Designing a nanobody against a TPR-repeat protein

The target is a TPR-repeat protein from the Parcubacteria group, or possibly one domain of it.

Target sequence: MEHESTKEAIALNDKGNALYQLGNYQEAIKAYNEALKIDPKSVIVLNNKGNALRRMCCYMEMLEVCVEVINIDENNETARRNMAIAMPHLT

Starting nanobody: EVQLVESGGGLVQAGGSLRLSCVASGINNTHNIWAWYRQPPGNERDWVATIYNTVWDPADSVKGRFTVSRDNAKNTLYLQMNSLEPEDTATYYCWDNTAKIWGQGTLVTVSS

A model of the two together, with the target as the first chain:
């Protein structure tokens, strides 16, 4: 049921956020990826994953996530800011 | 093969304007992230501006002075540089995120 799947995606995102706050960025990304399997177009979860990738200095993967968000919501301020953060590090 | 070729660099006086072009060949760049970078003499390469589709953002140091645009029919990325300062002196490079390639660069020299 879509409503039940939405609850599961939210719970996985919340797990990711908790891991992120503990500094466990790699495990946070795993939880966000699980949420994205259920809700692949969740801008919130994609941006959370991008933030975790930033903390790990994974700028190319961060940029790929930003592109996914912009394809869904071209005016998303978080993705545009994250892209601007990643671009200087691609040299 | 995929290539990026920058052009339009040259010598310009402070306060002047210059428009750079980057022509892409061998790729469809309508969905690519394209960017301008610059390398001042003796310094590291700095990000200047990025465009993806119609969304573009400049680095803080050039905001309000430089703008980016693209012409998909010509596979060309542009950098319009206004109110040039001597600190803008650099070799300017075009970068395509999809192909992960750089152009050879075009030199811009801004005299005081």

Residues are numbered sequentially along each chain, with no antibody numbering scheme. The site is mostly helical. It has a hydrophobic stretch made of M60, L63, V67, I70, M83, A84, M87 and P88, along with polar E64, N71 and R80 and the loop residues E74, L90 and T91. All structures and outcomes here are computed predictions, untested by experiment.

Round 1 makes two replacements in the binder's CDR2, N53→R and V55→M. N53 grazes target N71, and V55 rests on I70 and R80. The variant is predicted to be as good a binder as the starting design, which stays. R53 gains a hydrogen bond to N71 and a salt bridge with E74, and M55 also reaches M83, but binder Y52 stops packing on N71. Exposed polar contacts compete with water, so they may add little.

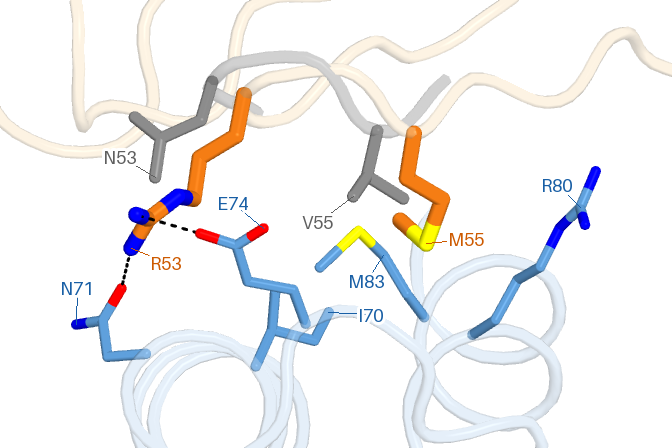
V55→M and N53→R near target I70, N71, E74, R80 and M83, with old side chains gray, new ones orange and target residues blue. Here and below, any dashes link polar atoms that lie close in one sampled model; some don't hold up in repeat predictions, and the text doesn't count them.

Round 2 tries T50→I in CDR2, where the threonine lies against target M87. The prediction is a regression from the starting design. I50 touches M83 as well, while binder Y37 gains a backbone hydrogen bond to L90 and loses its packing on T91. These contacts do not explain the setback.

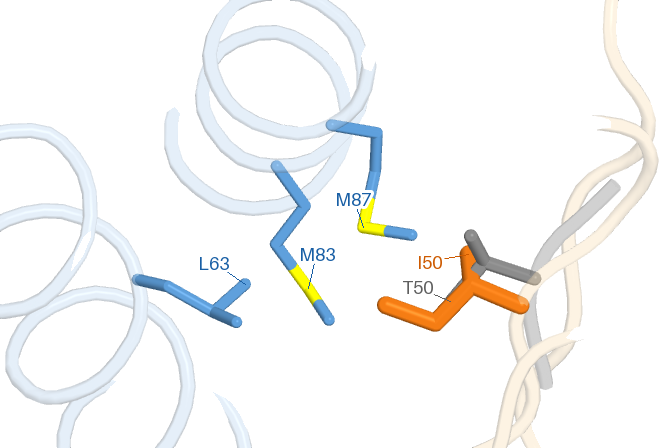
T50→I beside target L63, M83 and M87.

Round 3 pairs Y52→F with V55→L. Y52 covers target V67, I70 and N71 and hydrogen-bonds to N71, while V55 meets I70 and R80. This variant is expected to bind less tightly than the starting design. F52, lacking the hydroxyl, keeps only I70, and L55 trades I70 for E74. The thinner hydrophobic cover may outweigh a new salt bridge from binder K100 to E64.

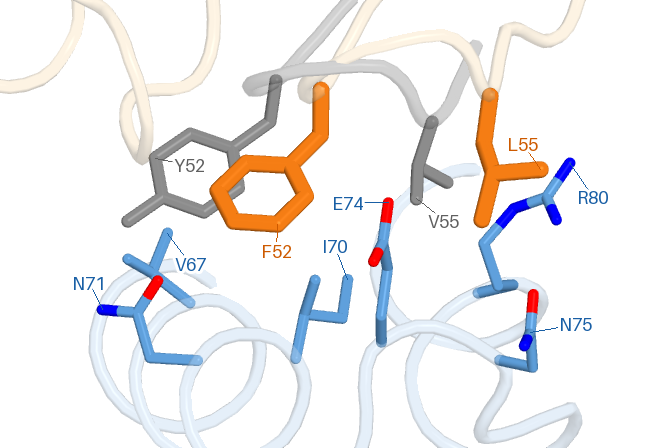
Y52→F and V55→L among target V67, I70, N71, E74 and R80.

Round 4 combines T54→S, V55→M and, in CDR3, N97→M. T54 brushes target E74, V55 sits on I70 and R80, and N97 only skims M60 and L63. The variant is modelled as a better binder and becomes the best design so far. S54 has no steady contact and M55 keeps just R80, but M97 packs on L63, E64 and V67, and binder W95 gains M60. A flexible nonpolar side chain at 97 plausibly suits this helix face, though no replacement is isolated.

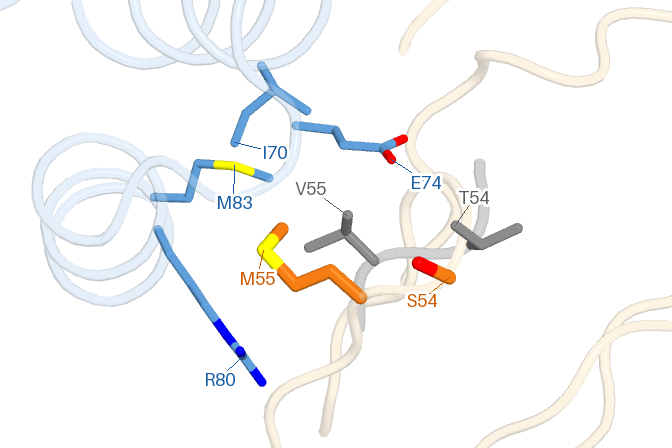
V55→M and T54→S near target I70, E74, R80 and M83.

Round 5 tests T50→P and Y52→R. T50 contacts target M87, and Y52 now lies on I70 and M83. The computed result is a large step down from the best design so far. No reliable bound arrangement emerges. Proline could distort the strand, and arginine would bring charge onto a nonpolar patch.

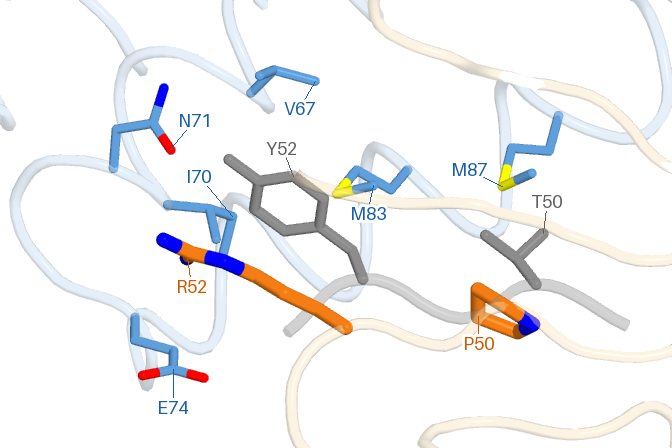
Y52→R and T50→P with target V67, I70, N71, E74, M83 and M87.

Round 6 makes A35→T in CDR1 along with Y52→E. A35 is just within reach of target M87, and Y52 rests on I70 and M83. Predicted binding is far weaker than for the best design so far, and again the placement is uncertain. Burying a carboxylate against hydrocarbon is costly, which could account for this, although T35 may contribute.

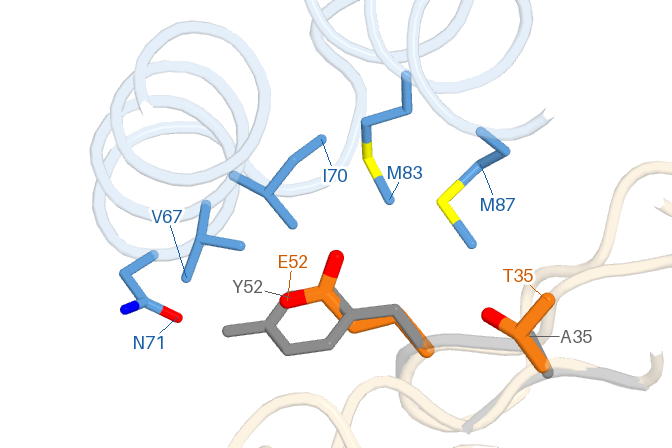
Y52→E and A35→T, laid onto the earlier design's pose, near target V67, I70, N71, M83 and M87.

Round 7 tries A35→M and T50→Y. Both old residues meet target M87, the alanine only lightly. The variant is predicted to be a far worse binder than the best design so far. M35 reaches M87 and L90, and Y50 reaches M83 and M87. However, binder Y37 and W95 both lose M87, and W95 loses L63. The two larger side chains probably crowd out their neighbours.

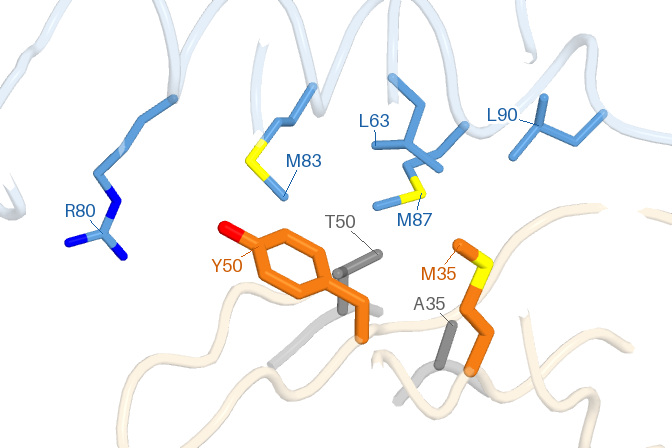
T50→Y and A35→M around target L63, R80, M83, M87 and L90.

Round 8 applies T50→I to the round 4 design, where T50 still touches target M87. The prediction is a decline from the best design so far. I50 packs on L63 and M87, and a few contacts form elsewhere, but binder I33 loses L63 and M83, and D57 no longer packs on R80. In this setting the extra bulk may unsettle nearby residues.

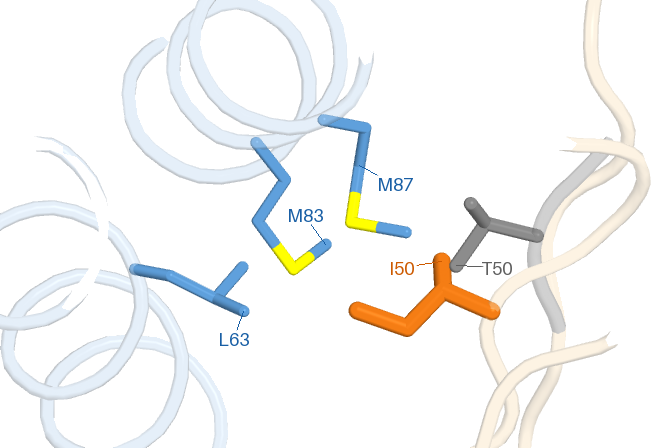
T50→I in the round 4 design, with target L63, M83 and M87.

Round 9 makes the single replacement Y52→V, at the residue lying on target I70 and M83. The variant is expected to bind more tightly than the best design so far, and it takes over. Valine keeps both contacts, while binder N53 gains a hydrogen bond to N71 and M55 regains I70, although I33 and D57 lose some packing. A compact nonpolar side chain may let CDR2 settle better against the helices.

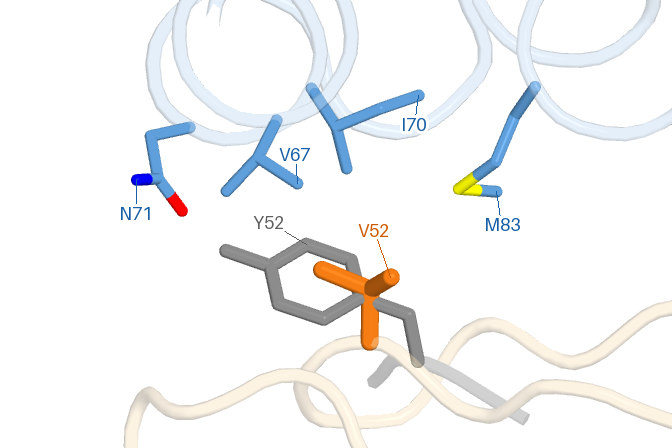
Y52→V facing target V67, I70, N71 and M83.

Round 10 pairs D57→Y with M97→I. D57 forms a salt bridge with target R80, and M97 spans L63, E64 and V67. The variant is modelled as a much poorer binder than the best design so far. Y57 touches M83 but gives up the salt bridge, and the shorter, branched I97 keeps L63 and exchanges E64 and V67 for M87. Either loss could be responsible.

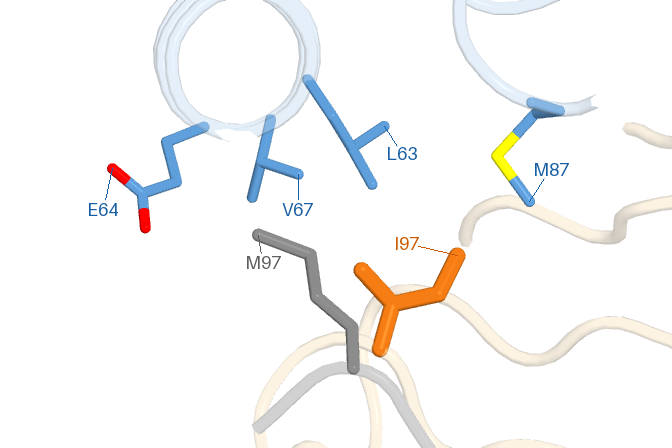
M97→I beside target L63, E64, V67 and M87.

Round 11 tests V52→E and M97→F. V52 meets target I70 and M83, and M97 meets L63, E64 and V67. The computed outcome is a steep fall from the best design so far, with no dependable binding position. This is the third such result with a charge at 52, which suggests the patch tolerates charge poorly, but each came with another replacement.

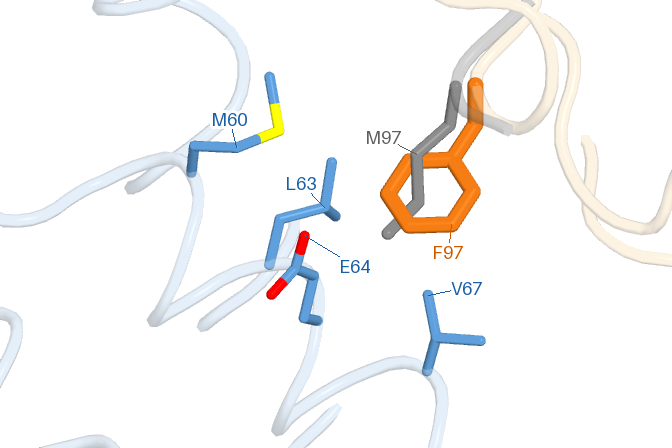
M97→F near target M60, L63, E64 and V67.

Round 12 combines T50→I with K100→Q in CDR3. T50 lies on target M87 and K100 on M60. The variant is predicted to bind more tightly than the best design so far and is carried forward. I50 covers M83 and M87, Q100 keeps M60, and binder V52 shifts from M83 to V67. Both earlier setbacks with I50 had tyrosine at 52, so valine may have made room for it. The gain could equally come from removing the lysine's charge beside M60.

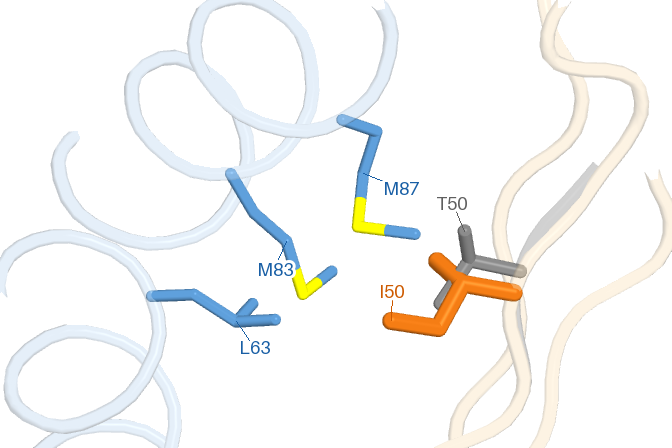
T50→I in the round 9 design, with target L63, M83 and M87.

Round 13 makes I33→K, I50→R and S54→I. I33 in CDR1 contacts target V67, I50 covers M83 and M87, and S54 grazes E74. The variant is expected to be a far worse binder than the best design so far, and it cannot be placed with confidence. Two positive charges aimed at the hydrophobic stretch are a likely cause.

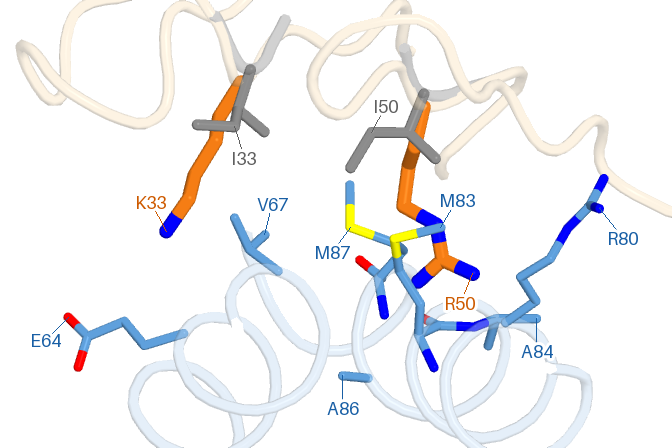
I50→R and I33→K, laid onto the earlier design's pose, near target E64, V67, R80, M83 and M87.

Round 14 tries N53→R and W56→P. N53 hydrogen-bonds to target N71, and W56 makes only light contact with R80. The prediction is a large regression from the best design so far. R53 keeps the hydrogen bond, P56 has no lasting contact, and binder M55 loses M83. Since R53 was part of a neutral pair in round 1, suspicion falls on proline, which may reshape the CDR2 backbone.

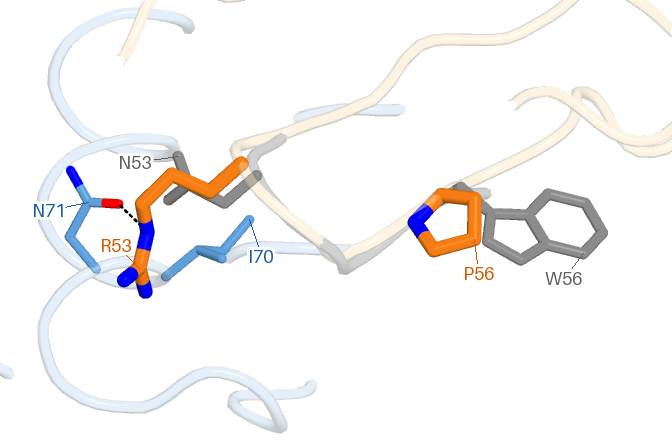
N53→R and W56→P with target I70 and N71.

Round 15 pairs V52→F with D57→E. V52 rests on target V67 and I70, and D57 pairs with R80. Modelled binding is much weaker than for the best design so far. Both new residues keep those partners, and only binder M97 loses V67, so the contacts hardly explain so large a drop. Both side chains grow, and the fit may be too tight for that.

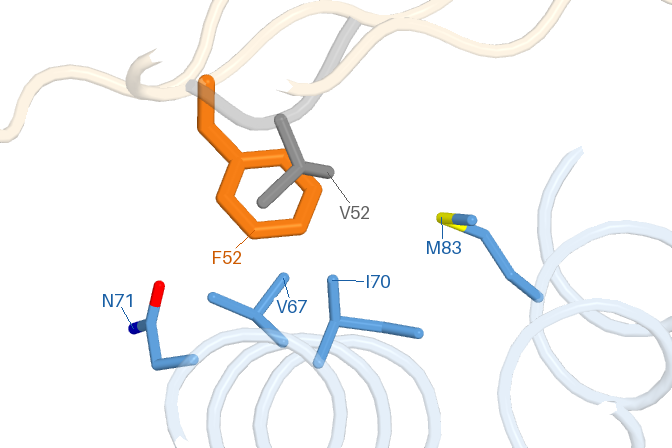
V52→F facing target V67, I70, N71 and M83.

Round 16 tests M55→E, where the methionine lies across target I70, R80 and M83. The variant is predicted to be a worse binder than the best design so far. E55 forms a salt bridge with R80, but it loses I70 and M83 and sits close to negatively charged E74. Repulsion and lost packing probably outweigh the new ion pair.

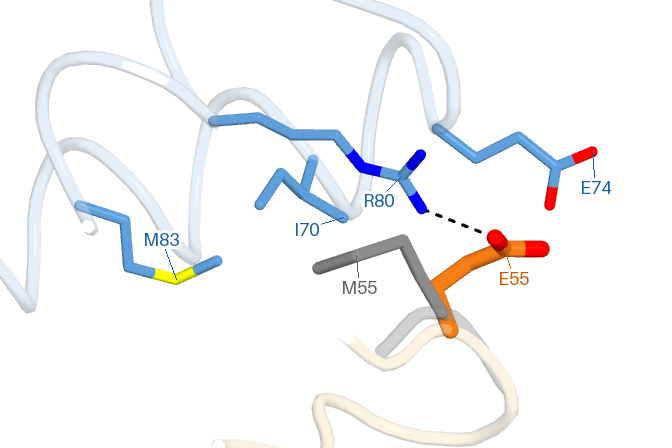
M55→E among target I70, E74, R80 and M83.

The best design overall comes from round 12 and carries T50→I, Y52→V, T54→S, V55→M, N97→M and K100→Q. It is predicted to bind far better than the start, with a confidently modelled interface.

Final nanobody: EVQLVESGGGLVQAGGSLRLSCVASGINNTHNIWAWYRQPPGNERDWVAIIVNSMWDPADSVKGRFTVSRDNAKNTLYLQMNSLEPEDTATYYCWDMTAQIWGQGTLVTVSS

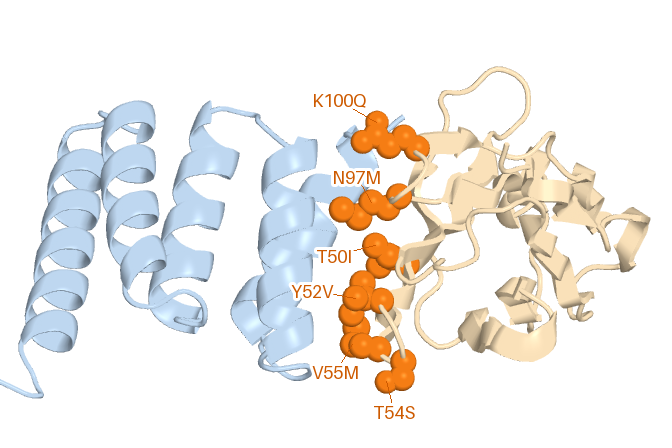
The whole final complex, with the target pale blue, the binder pale orange and side chains that differ from the start as orange spheres.

For this target, the predictions favor nonpolar side chains of well-matched size. Binder framework residues Y37 and W47 join W95 around target M87, with Y37 also hydrogen-bonding to the backbone of M87 and L90. Binder I33 and a compact valine at 52 cover V67, and that valine also meets I70. Isoleucine at 50 is favored only in the company of V52 and Q100. Flexible methionines fit at 55, across I70, R80 and M83, and at 97, along the helix from M60 to V67. At the rim, the best design keeps N53 bonded to N71 and D57 paired with R80.

The predictions disfavor an acid at 55, near E74. On the less certain evidence of combined replacements, they also argue against charges at 33, 50 and 52, prolines at 50 and 56, enlarging 35 and 50 together, and changing the aspartate at 57.